Fitting a minibinder to a charged, glycine-dotted aldolase surface

How does a small helical protein grip a surface made largely of charged side chains and exposed backbone? Such groups are comfortable in water, and a binder that covers them must offer something in exchange. That is the problem at this site on a bacterial HpcH/HpaI aldolase/citrate lyase domain-containing protein. Every structure here is a computer model, and every binding outcome is predicted from those models rather than measured.

The target sequence: MTQTPNNKVHISRSQILARQREYSINQLKKTIDEGGVGVIANGPNNSDICDLLGHVGFDAAFIDFEHGGVSWAELADITRACELWGMASVVRVNRLDEAQILRTLDQGASAVMIPHVITVEDAQTAAQACKYPPNGNRGVAGGRRAYGVDNYFQKADEQVHCIALIEDFEAIDNLPELTKVDGIDVFYVAPSDMAASMGHTGNPNHPDVQEAIERAIKLVIDGGSVAGTLTNDSNLDKFLAMGVRCVGVPWQLWLQSSAEKFIDRTRSC

The 70-residue starting binder: MIPPTLQSARRKAVNLSALMAPYGELDPAKEANLRDLYERFLARYGGYLDDPQVREVAERMRRALEAAAR

Predicted starting complex, target first:
Amino acid sequence: MTQTPNNKVHISRSQILARQREYSINQLKKTIDEGGVGVIANGPNNSDICDLLGHVGFDAAFIDFEHGGVSWAELADITRACELWGMASVVRVNRLDEAQILRTLDQGASAVMIPHVITVEDAQTAAQACKYPPNGNRGVAGGRRAYGVDNYFQKADEQVHCIALIEDFEAIDNLPELTKVDGIDVFYVAPSDMAASMGHTGNPNHPDVQEAIERAIKLVIDGGSVAGTLTNDSNLDKFLAMGVRCVGVPWQLWLQSSAEKFIDRTRSC
Amino acid sequence: MIPPTLQSARRKAVNLSALMAPYGELDPAKEANLRDLYERFLARYGGYLDDPQVREVAERMRRALEAAAR
């Protein structure tokens, strides 16, 4: 008879039922912190699409609570699908609202995107809402990301992204001071609402709007912060050359263009 | 107040290293900007200069500022 103890005989029910895990890494954060360009797939509205996008290899999926149709009931399922693939979930809240930020993060979002950040106070409020005390004022209630995670509060504070949307023309002159605020991980320049704030609603390609976008990006980068913006196949190289390190892209554009070509092939007689 | 960490020092160093590519031909405004960023970086993250990554970027910023002052 071997004299080696059989540790498997002593496994209790609580050890079998109380599984441990690591806090899921925020892949968008990891890519950006390593000096790369984080790539966000804009437009998924359910977990099935997020499974596909995660397989493709996006750093993040963008889920829109401001203009999108996703409900609170669906959010946890979507963030689970993202987490399964090691893809970050970036959720845009309806407005700068500490309660919405808390609820979004508790449902498992990797990042919150805060619309209409204009003042230093706006940025400070957003950053504080994303961190637990003493680093911020996020309400303590642990969510599904906490289960089985040692040092959950510290790990959450390390991994959660706070993304400030710069989408008002009047915010641009504030960027030298905004970039001094600790706890904003990306300043994301959003072209559609910027255009609207300048009187060019529906025309983000207007030369004055493009000049404002580029000026905002330059000010973010000159402030030593990470700049992001919405991109497409035609303007990606320009923004990369400017030093943008967080890019959004509507994934539906590729579906549309490829599907149109396939359909056209059935009609070329 | 969010305290500095080694991770946050490395993140800031990565962001600042992107600014040094254009400093071969600095005007006074670009030099002043880099000097402000360098001084604020040392004030907040100077405790992490024993890390090789952080030290390398801090030294590159210092050299760029010295070259621009000539």
């Amino acid at each position: 008879m071997t004299q080696t103890p059989n540790n498997k005989v002593h496994i209790s029910r609580s050890q079998i039922l109380a599984r441990q895990r690591e806090y899921s890494i925020n892949q968008l954060k990891k890519t950006i912190d390593e000096g790369g360009v984080g790539v966000i797939a804009n437009g998924p509205n359910n977990s099935d699409i997020c499974d596909l996008l995660g397989h493709v290899g996006f750093d993040a999926a963008f889920i829109d609570f401001e203009h999108g149709g996703v409900s609170w009931a669906e959010l946890a399922d979507i963030t689970r699908a993202c987490e399964l693939w090691g893809m970050a979930s970036v959720v845009r809240v309806n407005r700068l609202d500490e309660a919405q930020i808390l609820r979004t993060l508790d449902q498992g979002a990797s990042a919150v995107m805060i619309p209409h950040v204009i003042t230093v106070e706006d940025a400070q409020t957003a950053a504080q809402a994303c961190k637990y005390p003493p680093n911020g004022n996020r309400g303590v209630a642990g969510g599904r990301r906490a289960y089985g995670v040692d040092n959950y509060f510290q790990k959450a504070d390390e991994q959660v992204h706070c993304i400030a949307l710069i989408e008002d023309f009047e915010a641009i002159d504030n960027l030298p001071e905004l970039t001094k605020v600790d706890g904003i991980d990306v300043f994301y320049v959003a072209p559609s609402d910027m255009a609207a704030s300048m009187g060019h609603t529906g025309n983000p390609n207007h030369p004055d709007v493009q000049e404002a976008i580029e000026r905002a990006i330059k000010l973010v980068i000159d402030g030593g912060s990470v700049a992001g913006t919405l991109t497409n196949d035609s303007n990606l190289d320009k923004f990369l050359a400017m030093g943008v390190r967080c890019v959004g892209v509507p994934w539906q554009l590729w579906l549309q263009s490829s599907a149109e070509k396939f359909i056209d092939r059935t009609r070329s007689c | 107040m969010i305290p500095p960490t080694l991770q946050s020092a490395r993140r800031k160093a990565v962001n600042l290293s992107a600014l040094m590519a254009p400093y071969g031909e600095l005007d006074p405004a670009k030099e002043a900007n880099l000097r402000d960023l360098y001084e604020r970086f040392l004030a907040r993250y100077g405790g992490y200069l024993d890390d090789p990554q952080v030290r390398e970027v801090a030294e590159r910023m210092r050299r760029a500022l010295e070259a621009a002052a000539r």

From the binder's first helix, R11 lies against target D33 and near the like-charged K29, K12 hydrogen-bonds to the G224 backbone, N15 bonds to R245, and L19 rests on I221. From the second, N33 bonds to the target's D222 backbone, R40 meets K180, and R44 forms a salt bridge with D182. Binder I2, in the leading loop, touches target K131 and D182. Each variant is compared with the baseline, the best design so far, and all substitutions are in the binder.

The outcome of A to N at position 18, in the first helix, is a predicted gain in binding. Alanine makes no steady contact, whereas asparagine hydrogen-bonds to the backbone of target I32 and D33 and leans on R245. The longer side chain plausibly fills an unused gap, though the whole binder also shifts, moving I2 from target K131 to Q128. This variant becomes the baseline.

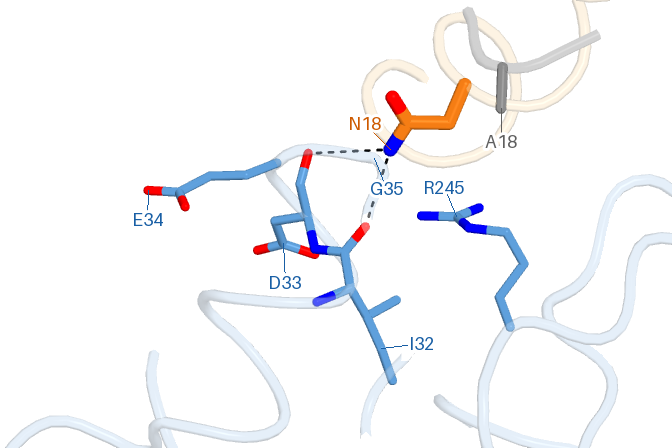
A to N at position 18 (old side chain gray, new orange) beside target I32, D33, E34, G35 and R245 (blue), with the old binder overlaid on the new pose. Only one of the repeated predictions is pictured each time, with dashes for its possible hydrogen bonds; the text counts only contacts that most of the models share.

With A to E at position 21, predicted affinity comes out even with the baseline. Neither side chain has a steady partner on the target, so the new charge probably sits in water. Alanine stays.

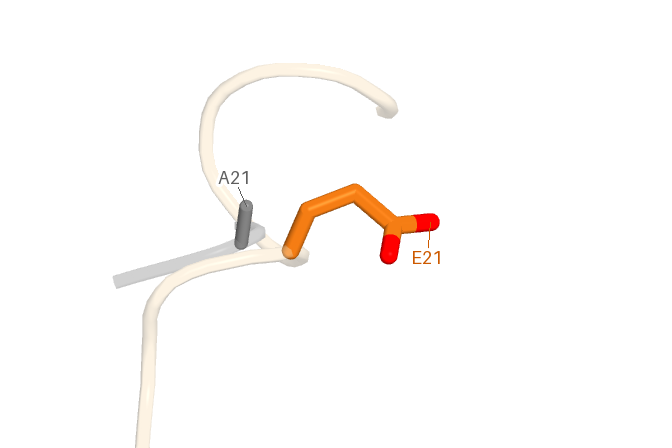
A to E at position 21, with no target residue near enough to draw.

Modeling estimates that N to R at position 18 greatly diminishes binding. Asparagine has its backbone bonds and its contact with target R245, but with arginine the binder cannot be placed reliably. A long, positive side chain beside R245 may be both crowded and repelled. Asparagine is kept.

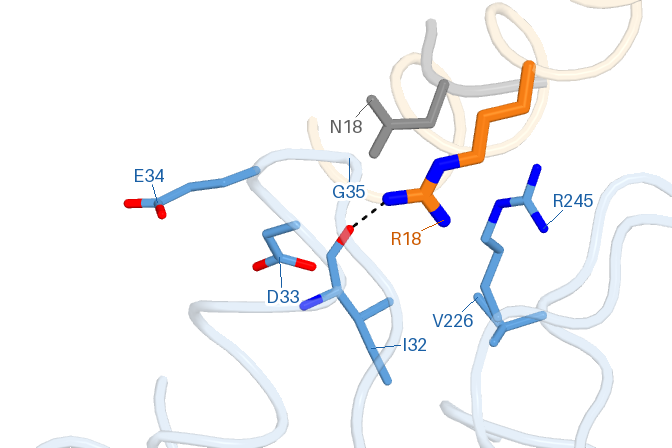
N to R at position 18, with target I32, D33, E34, G35, V226 and R245.

After P to V at position 22, the binder is expected to gain affinity. Proline has no steady contact, while valine meets target M242, a natural hydrophobic partner. Removing proline may also regularize this part of the first helix, and neighboring binder Y23 gains a hydrogen bond to target D222, although a few contacts lapse elsewhere. This is the new baseline.

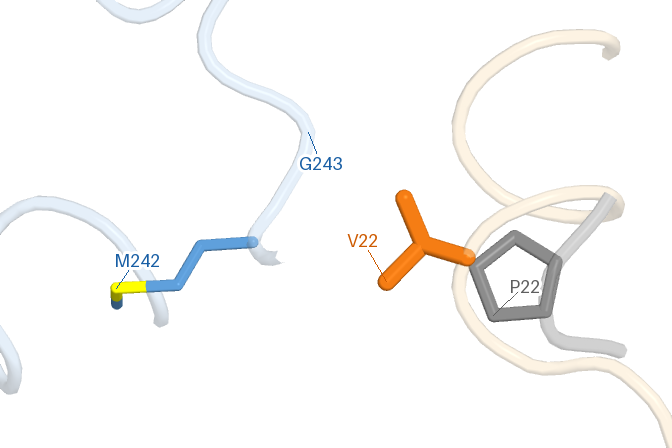
P to V at position 22, with target M242 and G243 and the old binder overlaid on the new pose.

The predicted result of Y to L at position 23 is a loss of binding. Leucine cannot make tyrosine's hydrogen bond to target D222 and only grazes the stretch from L240 to G243 as the binder shifts. Hydrophobic bulk alone seems a poor replacement, so tyrosine stays.

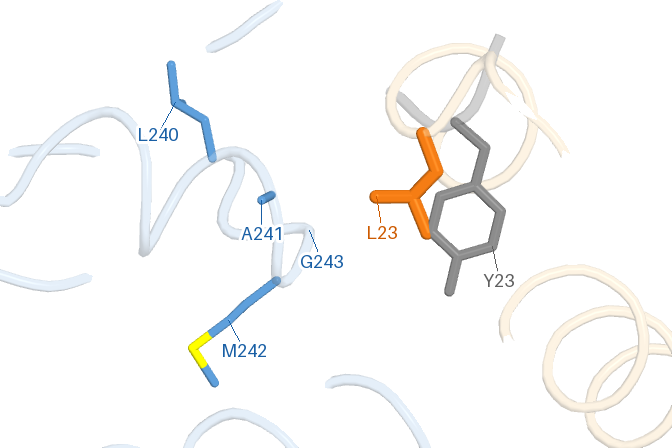
Y to L at position 23, with target L240, A241, M242 and G243 and the old binder overlaid on the new pose.

For L to Y at position 37, in the second helix, computed affinity falls far behind the baseline. Leucine skims target D222, G223 and G224, while tyrosine presses on both glycines and bonds to the G223 backbone. Those added contacts do not explain the loss. Perhaps the ring pries the partners apart, since binder V14 loses touch with target D33. Leucine remains.

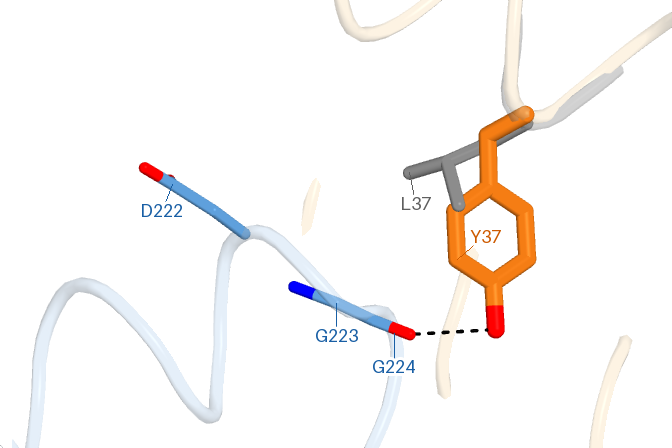
L to Y at position 37, with target D222, G223 and G224.

Y to E at position 23 is estimated to weaken binding. The bond to target D222 disappears, and glutamate finds no steady partner. Like leucine, it lacks a side-chain hydrogen-bond donor, which suggests that tyrosine's hydroxyl, held out on its ring, suits the aspartate. Tyrosine is retained.

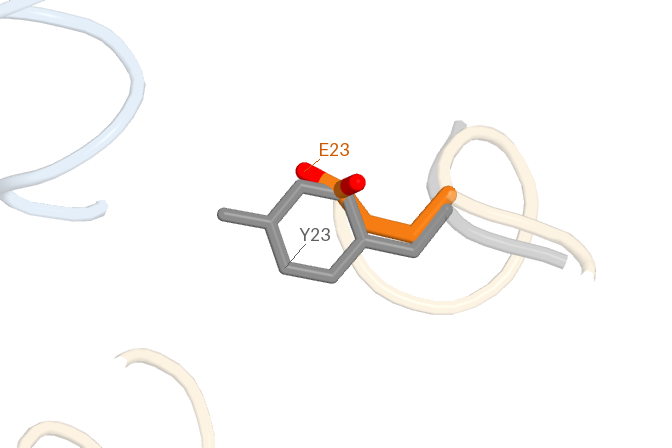
Y to E at position 23, with the old binder overlaid on the new pose and no target residue near enough to draw.

After I to Y at position 2, the binder is expected to lose affinity. Isoleucine in this baseline lies against target K131 and D182, whereas tyrosine rests on Q128 instead. The compact, branched side chain probably fits that patch better than a ring does, and it stays.

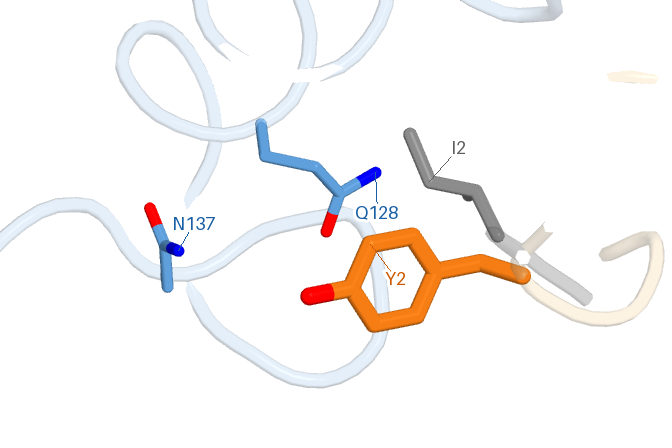
I to Y at position 2, with target Q128 and N137 and the old binder overlaid on the new pose.

N to I at position 18 brings no real change in predicted binding. In the current baseline, asparagine bonds to the backbone of target G243 and touches R245. Isoleucine trades these for contact with target I32, so hydrophobic packing can apparently stand in for the hydrogen bond. Asparagine is kept.

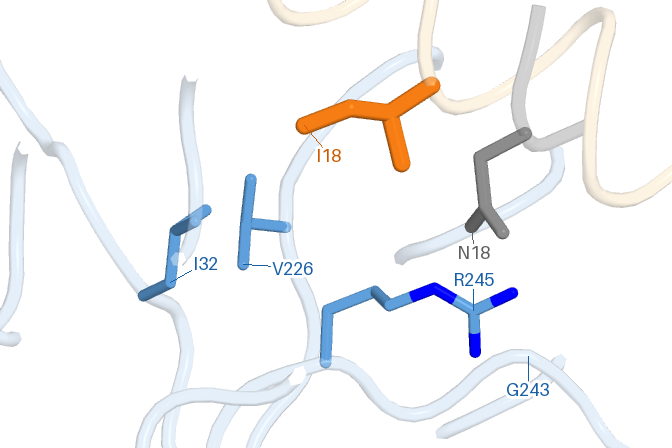
N to I at position 18, with target I32, V226, G243 and R245.

With Q to K at position 7, early in the first helix, predicted affinity comes out far behind. Glutamine lies against target E158. Lysine might look like a good match for that acid, yet it makes no steady contact and the binder adopts a different pose. Glutamine may help set the docking arrangement, and it remains.

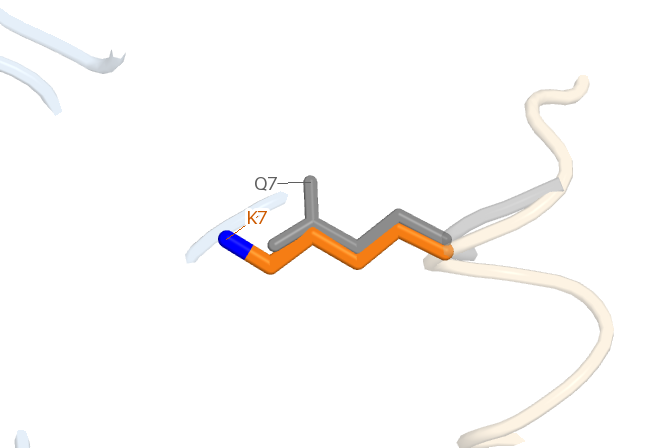
Q to K at position 7, with the old binder overlaid on the new pose and no target residue near enough to draw.

Modeling estimates that V to A at position 14 leaves binding about the same. Valine sits against target D33, while alanine only brushes D33, G35 and R245. The extra methyl groups seem to earn little on this polar patch. The baseline keeps valine.

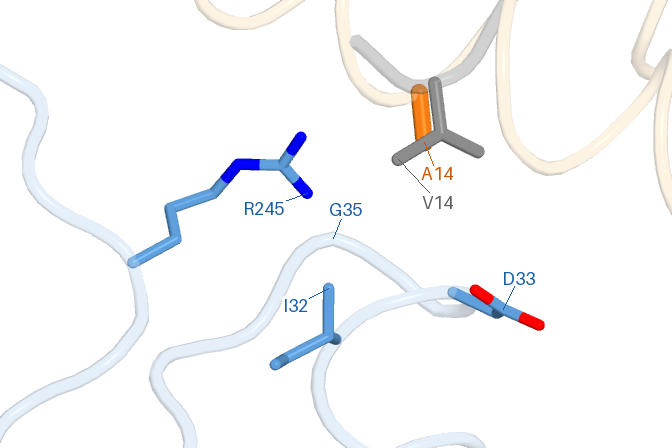
V to A at position 14, with target I32, D33, G35 and R245.

After L to D at position 37, the binder is expected to match the baseline. Aspartate skims target D222, G223 and G224 just as leucine does. Together with the tyrosine result, this suggests that size matters more than polarity opposite these glycines. Leucine stays.

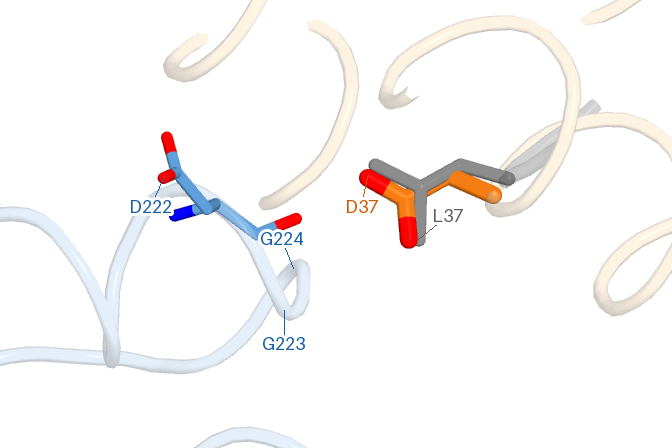
L to D at position 37, with target D222, G223 and G224.

Combining N to F at position 18 with V to R at position 22 yields no real change in predicted binding. Phenylalanine lies on target G243 and R245, giving up asparagine's hydrogen bond. Arginine keeps valine's contact with target M242, touches G243 and bonds to the A241 and M242 backbone. The two could each be neutral or could offset one another, and neither is carried forward.

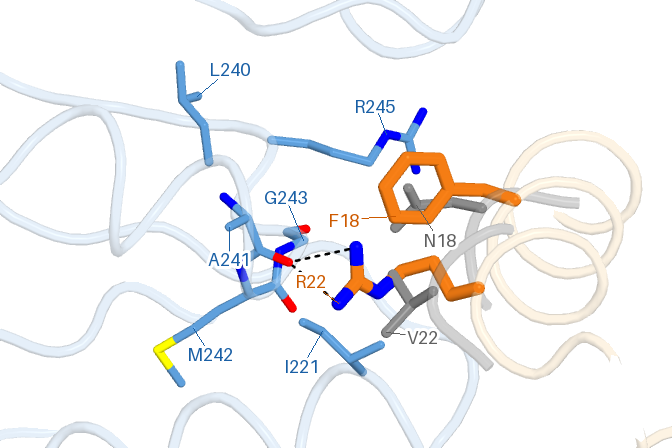
N to F at position 18 and V to R at position 22, with target I221, L240, A241, M242, G243 and R245.

For R to D at position 40, in the second helix, computed affinity comes out even. Arginine lies against target K180, while aspartate hardly reaches it. Opposite charges may gain little at such loose range, or just enough to cover the lost contact. Arginine remains.

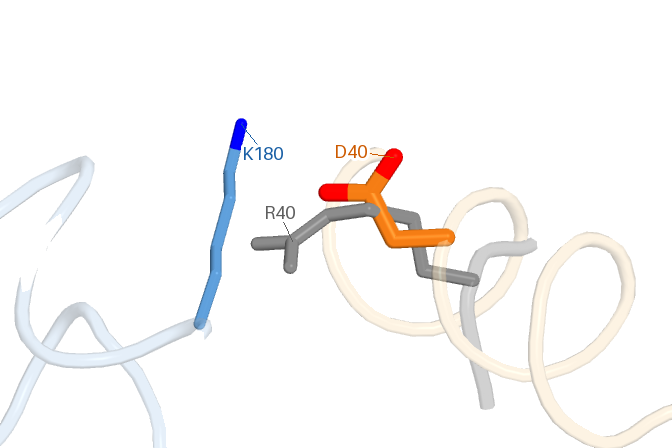
R to D at position 40, with target K180.

Together, P to K at position 3 and A to E at position 21 are estimated to boost binding. In the leading loop, lysine grazes target N135 as proline does, and position 21 still has no steady partner. A salt bridge from binder R11 to target D185 is even lost, so contacts do not explain the gain. Glutamate alone was neutral on an earlier baseline, but lysine is never tried alone, leaving the credit unsettled. Both enter the baseline.

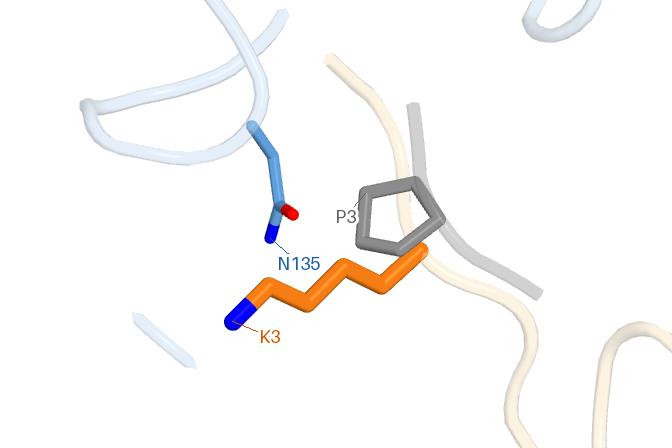
P to K at position 3, with target N135.

After N to L at position 18, the binder is expected to hold level with the baseline. Leucine gives up the bond to the target's G243 backbone but keeps R245 and adds G35, while binder V14 and L19 lose their contacts. Again an uncharged side chain larger than alanine seems sufficient. Asparagine stays.

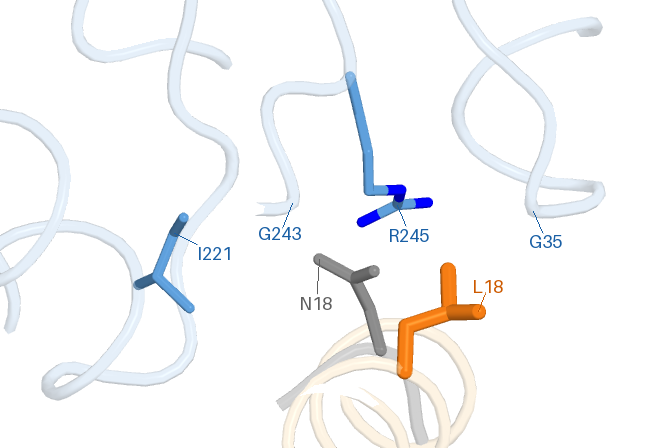
N to L at position 18, with target G35, I221, G243 and R245.

The outcome of V to K at position 14 with R to F at position 40 is a large predicted loss of binding. Like the residues they replace, lysine touches target D33 and phenylalanine touches K180. Elsewhere, binder I2 loses target N135 and D182, and R11 trades D33 for a salt bridge with D185. These rearrangements may contribute, but the loss cannot be assigned to either substitution, and neither is kept.

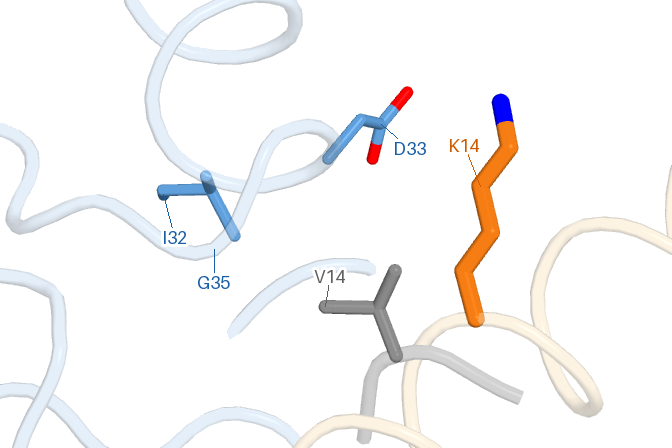
V to K at position 14, with target I32, D33 and G35.

The best design overall therefore carries P to K at position 3, A to N at position 18, A to E at position 21 and P to V at position 22. Its predicted binding is far better than the starting binder's, and its interface is modeled with confidence.

The final sequence: MIKPTLQSARRKAVNLSNLMEVYGELDPAKEANLRDLYERFLARYGGYLDDPQVREVAERMRRALEAAAR

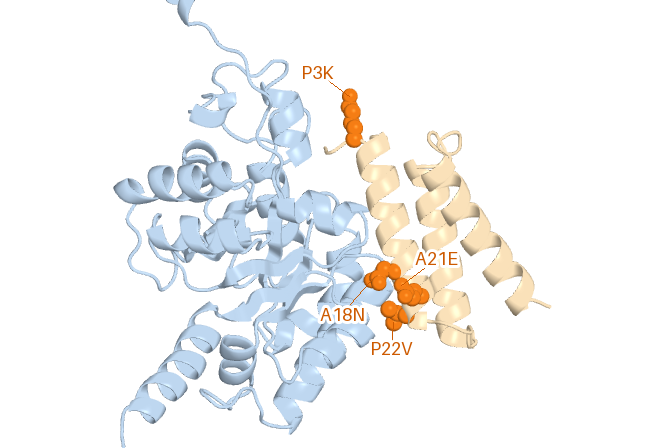
The whole final complex, with the target pale blue, the binder pale orange and the side chains that differ from the start as orange spheres.

For this target, the predictions favor an interface carried mainly by the binder's first helix. Position 18 suits an uncharged side chain that reaches the surface around target R245, with asparagine, isoleucine and leucine about equal. They favor valine over proline at 22 against target M242, tyrosine at 23 bonding to D222, glutamine at 7 against E158, and isoleucine at 2 beside D182. Binder R11, K12, N15, L19, N33 and R44 also make contacts, including backbone bonds to target G224 and D222 and a salt bridge to D182, but they are never varied, so their needs are untested.

Positions 14 and 40 each tolerate a smaller residue, position 37 accepts leucine or aspartate, and lysine at 3 with glutamate at 21 is favored as a pair. The predictions argue against arginine at 18, lysine at 7, tyrosine at 2 or 37, leucine or glutamate at 23, and lysine at 14 combined with phenylalanine at 40. On this surface, they favor side chains that fit the available space over those that merely add bulk or an opposite charge.